Interviewer: The target is a polymer-forming cytoskeletal protein from Gemmatimonadota.

Its sequence: MSEMTKTKNRTDGAPRDVGDVVSIVGPGMKVVGDCSSDGTIRIEGQVEGSVKAAKSVVIGKEGVVVGDVVTQDAIVAGRVNGSVSAESRVELQTTCRIQGDIRSRRIKLEEGGQVDGQLHMGGRGADKSVDAPKHGEKAPHKAPGAVQVN

The starting minibinder: GQGYRYNLRLRRRIRRFFRRLVRSGPSLSEIRRRLREFALREFRKAFPNYELKELRVEISKDGKTVRAHVVFNFQDKKGEENELELILKIRENQ

Designer: Every structure and every change in binding described here is a computed prediction, with no measurement behind it.

Interviewer: What does Q2N+N7I+K89D do to the binder in the first round?

Designer: The predicted effect is positive, and this becomes the running best. In the binder's first helix, N7 has no steady partner, whereas I7 rests against target L119 and M121. Loop position 2 lets go of target A143, and position 89, in the third strand, keeps its contacts with target E111. The pose shifts, and binder R11 trades a hydrogen bond to the target's G113 backbone for a salt bridge with E111. Covering hydrophobic side chains with isoleucine plausibly helps, though no replacement is tested alone.

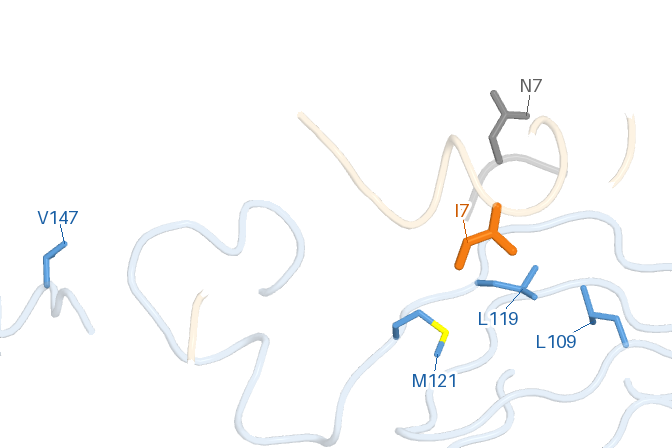
Binder N7I, with the old side chain gray and the new one orange, and target L109, L119, M121 and V147 in blue. The close-ups each come from a single predicted structure, whose polar contacts are dashed; only those that persist from model to model count as bonds in the text.

Interviewer: And adding Y4N+Y50F+N82L?

Designer: The modelled interaction gets stronger, so these replacements are carried forward too. In the first helix, Y4 lies against target Q118, L119 and H120; the smaller N4 gives up L119 but hydrogen-bonds to H120. In the third strand, L82 loses asparagine's hydrogen bond to the target's G122 backbone, keeps M121 and adds R105, whose long hydrocarbon stem could suit leucine. As the pose shifts, binder E80 settles against target R105 and bonds to the G123 backbone. Loop position 50 makes no lasting contact either way.

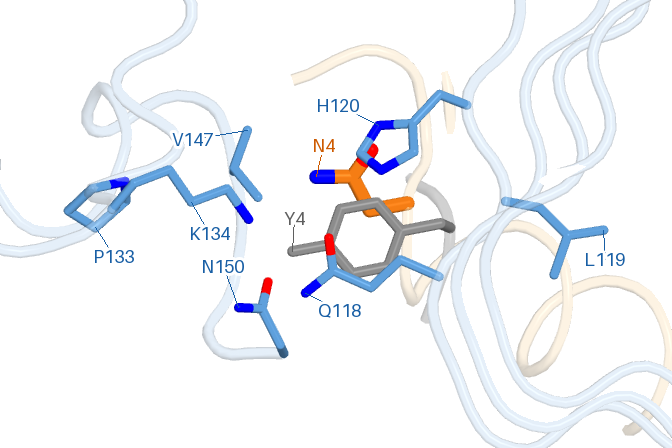
Binder Y4N, shown with target residues including Q118, L119 and H120.

Interviewer: How does R5K+Y6N+K78S fare?

Designer: Predicted binding is about the same, and the running best stays. Helix positions 5 and 6 and loop position 78 have no steady hold on the target before or after. Binder R11 exchanges its salt bridge with target E111 for a hydrogen bond to the E110 backbone.

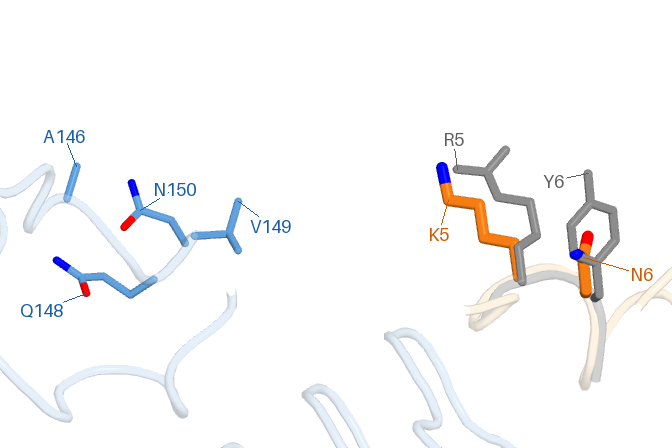
Binder R5K+Y6N with target A146, Q148, V149 and N150.

Interviewer: What about G1M+Y6H+I7F?

Designer: The predicted effect is neutral, so none is kept. F7 touches target L119 and M121 just as isoleucine does, suggesting that this patch accepts either a branched or an aromatic hydrophobic group. Binder positions 1 and 6 remain unengaged, while binder L8 picks up target V115.

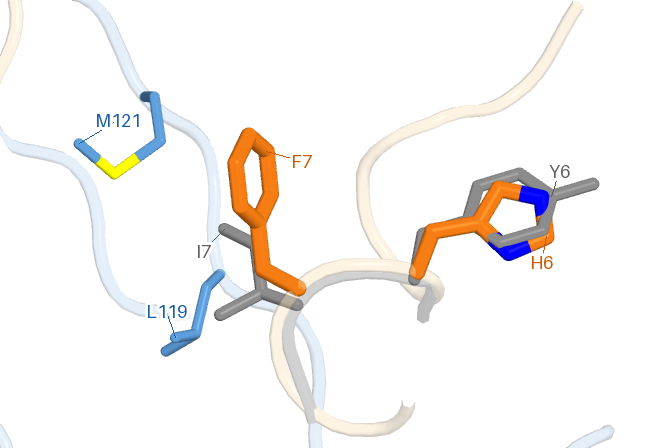
Binder I7F+Y6H with target L119 and M121, the old binder laid onto the new pose.

Interviewer: What happens with R15Q+F74Y+L84I?

Designer: It is expected to reduce affinity sharply, and is set aside. In the running best, helix residue R15 forms a salt bridge with target E111, F74 in the second strand meets target M121, and L84 in the third meets target I107. The variant cannot be placed reliably, so its contacts are unknown. Removing a charge, bringing a hydroxyl near methionine or moving a side-chain branch could each contribute.

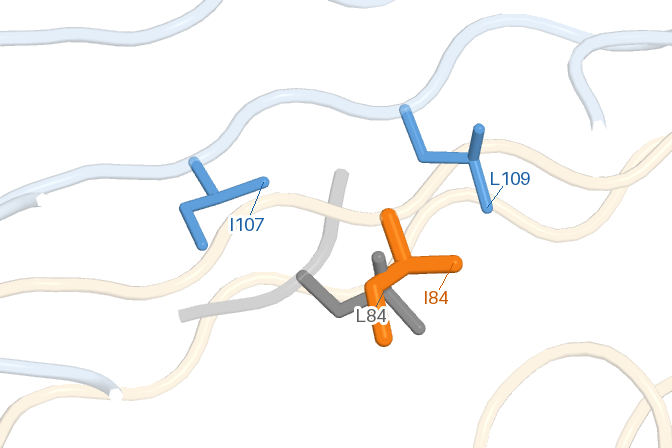
Binder L84I with target I107 and L109.

Interviewer: And G1K+L82E+L84Y?

Designer: The modelled interaction gets much weaker. E82 keeps target M121 and gains contact with G122, including a hydrogen bond to its backbone, but leaves R105. The pose shifts, and binder E80 loses its bond to target G123. Y84 still meets target I107, and K1 only grazes target Q118. A charge at 82 or a bulky, more polar ring at 84 may fit this hydrophobic surface poorly, but their effects cannot be separated.

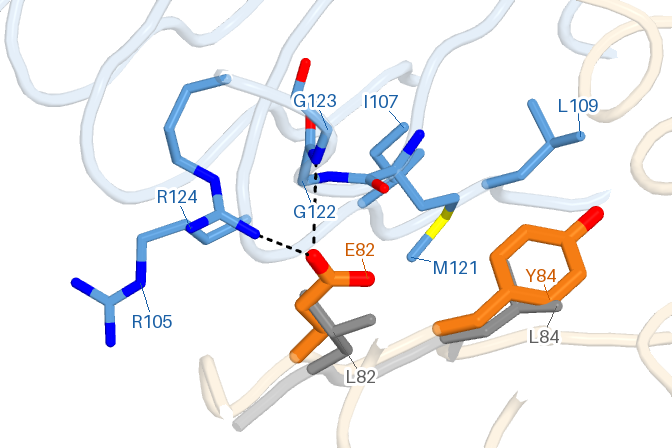
Binder L82E+L84Y with target residues including R105, I107, M121 and G122.

Interviewer: What comes of G1S+L82A+L86F?

Designer: Here the predicted effect is negative. A82 retains target M121 but no longer reaches R105. F86, in the third strand, sits against target L109 as leucine does, and position 1 stays free. In the shifted pose, binder L8 gains target V115 and binder L84 gains target M121, so added contacts need not mean improvement. The shorter side chain at 82 or the larger one at 86 may be responsible.

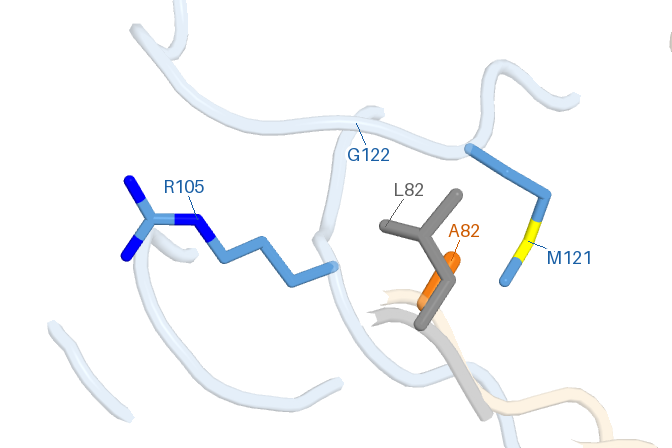
Binder L82A with target R105, M121 and G122.

Interviewer: How about E80N+E81L+E85D, all in the third strand?

Designer: That combination is expected to reduce affinity. E80 forms a salt bridge with target R105 and contacts G122 and G123; neutral N80 loses all of this, merely brushing target A126 as the pose shifts. Position 81 hardly reaches target R105 either way. D85 preserves the backbone hydrogen bonds to target I107 and L109 and the contact with K108. Losing E80's interactions is the likeliest explanation, though it is not isolated.

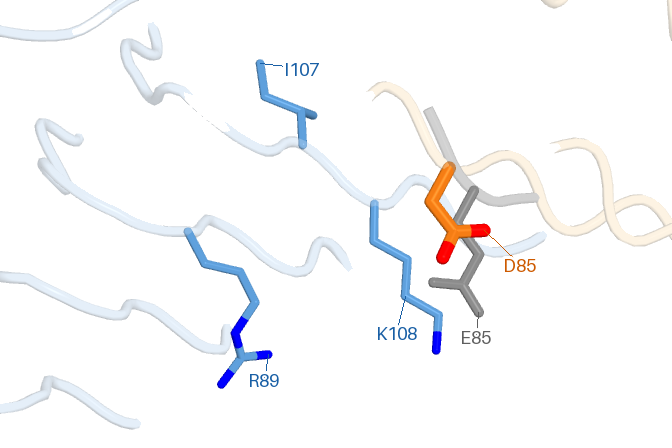
Binder E85D with target R89, I107 and K108.

Interviewer: What does R5K+L82V+L88Q do?

Designer: The modelled interaction gets weaker, for reasons the contacts leave unclear. V82 keeps target R105 and M121, strand position 88 still skims target E111, and position 5 stays unengaged. The pose shifts, and binder R11 swaps its salt bridge for bonds to the target's E110 and G113 backbone, but that bridge also disappears in the neutral third round. Valine may fit less snugly, or glutamine may disturb the binder's own packing.

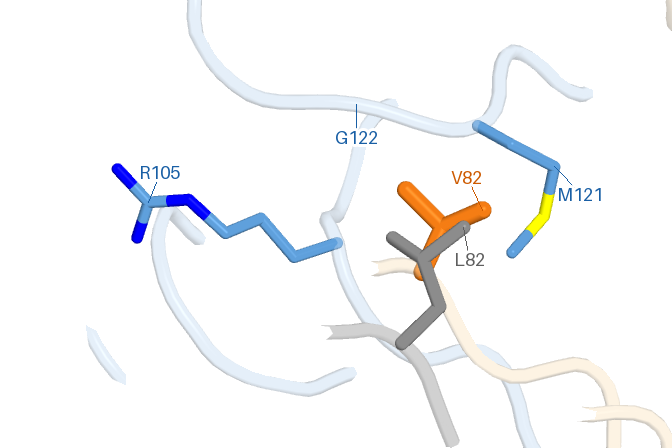
Binder L82V with target R105, M121 and G122.

Interviewer: And L8H+E81N+E85W?

Designer: Expected affinity is essentially unchanged, so the running best stands. In the first helix, H8 keeps leucine's contact with target L119, adding V115 and a hydrogen bond to the G117 backbone. W85 maintains the strand pairing and the contact with target K108, which fits a position working mainly through its backbone. Position 81 stays marginal. Binder R11 gains a bond to target E110, while binder D89 loses its backbone bond to target E111, so gains and losses may cancel.

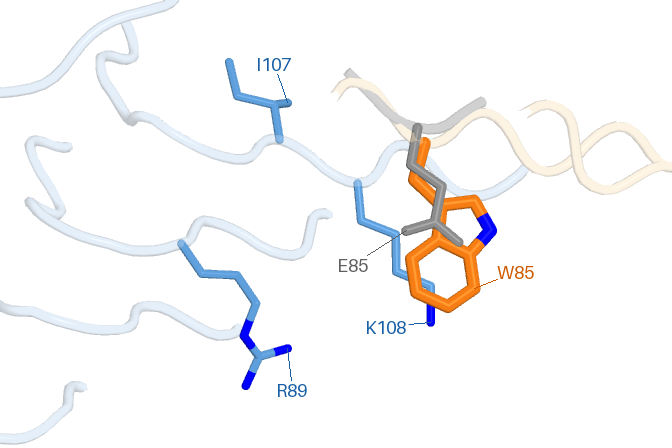
Binder E85W with target R89, I107 and K108.

Interviewer: Where does N4R+R5N+E83S lead?

Designer: To a neutral predicted effect. R4 loses asparagine's hold on target H120 and only grazes Q118, but previously idle position 5 now leans on Q118. In the third strand, S83 retains the backbone bonds to target R105 and I107 and the contact with R106, so glutamate seems dispensable there. The pose shifts, and binder R11 loses its salt bridge.

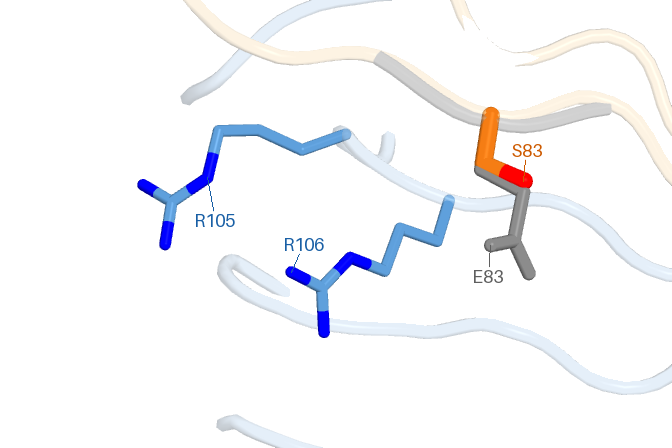
Binder E83S with target R105 and R106, the old binder laid onto the new pose.

Interviewer: What about G1S+L40A+K78S?

Designer: The modelled interaction holds level. Loop positions 1 and 78, and position 40 in the second helix, lack steady target contacts in either form. That is consistent with little change, although the pose does move.

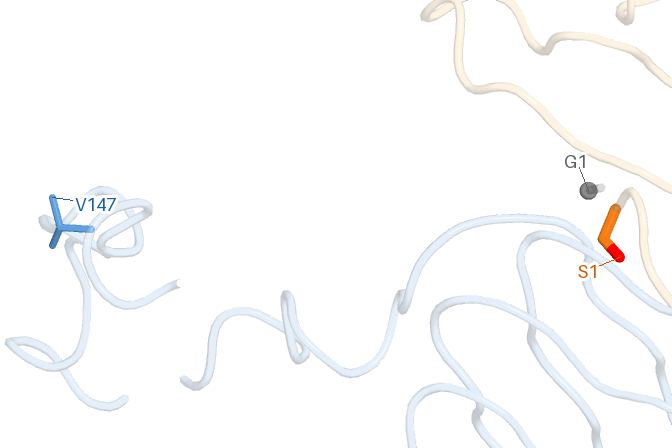
Binder G1S with target V147.

Interviewer: And G1S+H69T+L88Q?

Designer: The predicted effect is negative, and the contacts do little to explain it. Neither position 1 nor second-strand position 69 engages the target, and Q88, like leucine, scarcely reaches target E111. Binder R11 makes the same exchange as in the third round. Both variants containing L88Q fare worse, hinting that leucine supports the binder's fold, but other replacements accompany it each time.

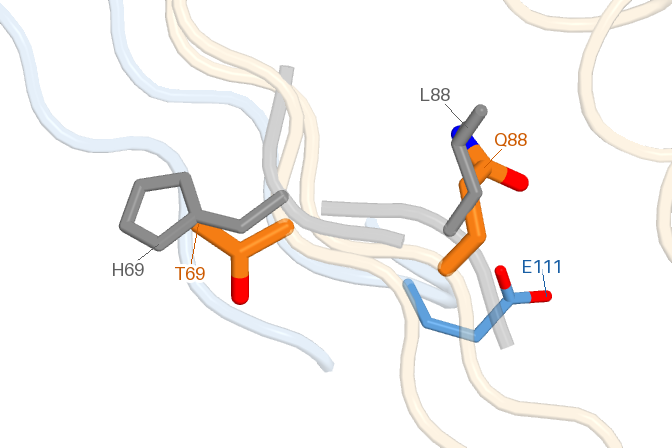
Binder L88Q+H69T with target E111.

Interviewer: How does N4D+I7N+D89K turn out?

Designer: It is expected to reduce affinity greatly. In the running best, N4 bonds to target H120, I7 covers target L119 and M121, and D89 contacts target E111; the variant has no dependable pose to compare. Making position 7 polar again plausibly costs hydrophobic contact. Yet the starting design forms a modelled interface with both N7 and K89, so the new charge at 4, or the combination, may matter.

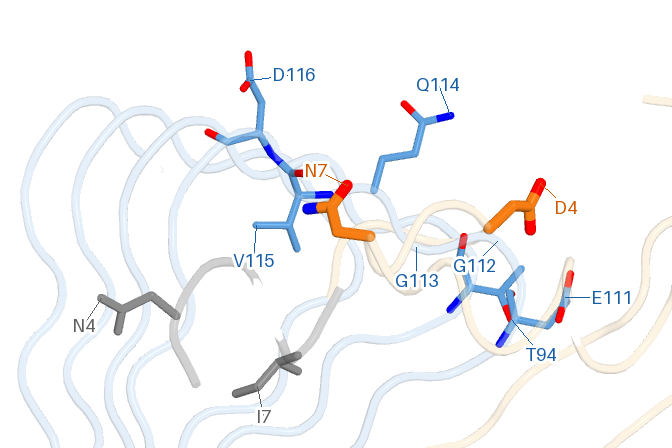
Binder I7N+N4D with target residues including E111, Q114 and V115, the variant laid onto the earlier design's pose.

Interviewer: What does N2D+E83D+E85P give?

Designer: A strongly negative predicted effect, with no trustworthy placement on the target. Beforehand, loop residue N2 is free, while E83 and E85 pair through their backbones with target R105, I107 and L109. Proline lacks the amide hydrogen that such pairing uses and tends to distort strands. Since aspartate and tryptophan at 85 both preserve the pairing, proline is the main suspect, although aspartate at 83 is also a poor strand former.

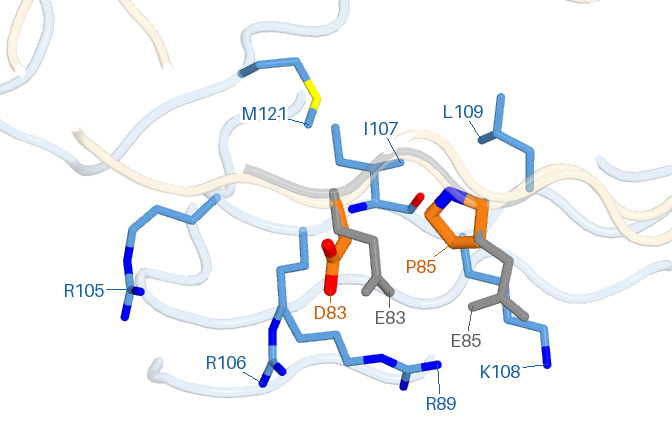
Binder E85P+E83D with target residues including R105 through L109, the variant laid onto the earlier design's pose.

Interviewer: Which design is best overall?

Designer: The one from the second round, carrying Q2N+Y4N+N7I+Y50F+N82L+K89D. Together these replacements are expected to enhance affinity greatly over the start, and the interface is predicted with confidence.

Its sequence: GNGNRYILRLRRRIRRFFRRLVRSGPSLSEIRRRLREFALREFRKAFPNFELKELRVEISKDGKTVRAHVVFNFQDKKGEELELELILDIRENQ

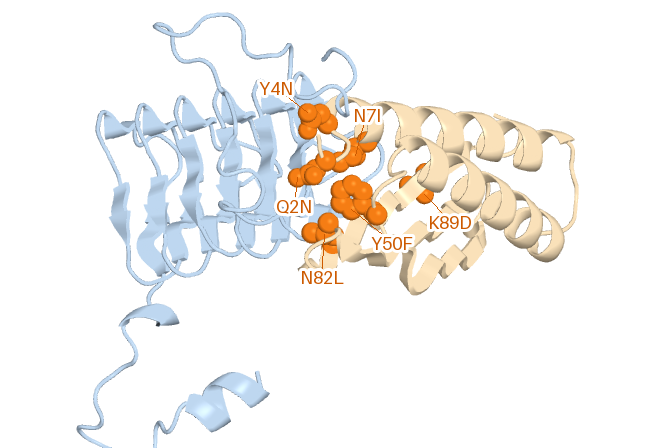
The whole final complex, with the target pale blue, the binder pale orange and side chains that differ from the start as orange spheres.

Interviewer: So what does this target want from a binder?

Designer: The predictions favor a regular strand whose backbone, at binder positions 83, 85 and 87, pairs with target R105, I107, L109 and E111. Side chains at 83 and 85 have some freedom, with serine and tryptophan respectively tolerated in combination with other replacements.

Alongside that strand, they favor hydrophobic cover: isoleucine or phenylalanine at binder position 7 over target L119 and M121, binder F74 and L82 around target M121, and binder L84 and L86 against target I107 and L109. Complementary charges flank this surface, with binder E80 facing target R105 and binder R11 and R15 facing target E111. The R11 bridge appears dispensable, as does binder N4's hydrogen bond to target H120.

The predictions argue against proline in the pairing strand, a small or charged residue at 82, polar residues at 7 or 88, altering F74 or L84, and removing the charge at 15 or 80. Each caution is inferred from replacements made in groups.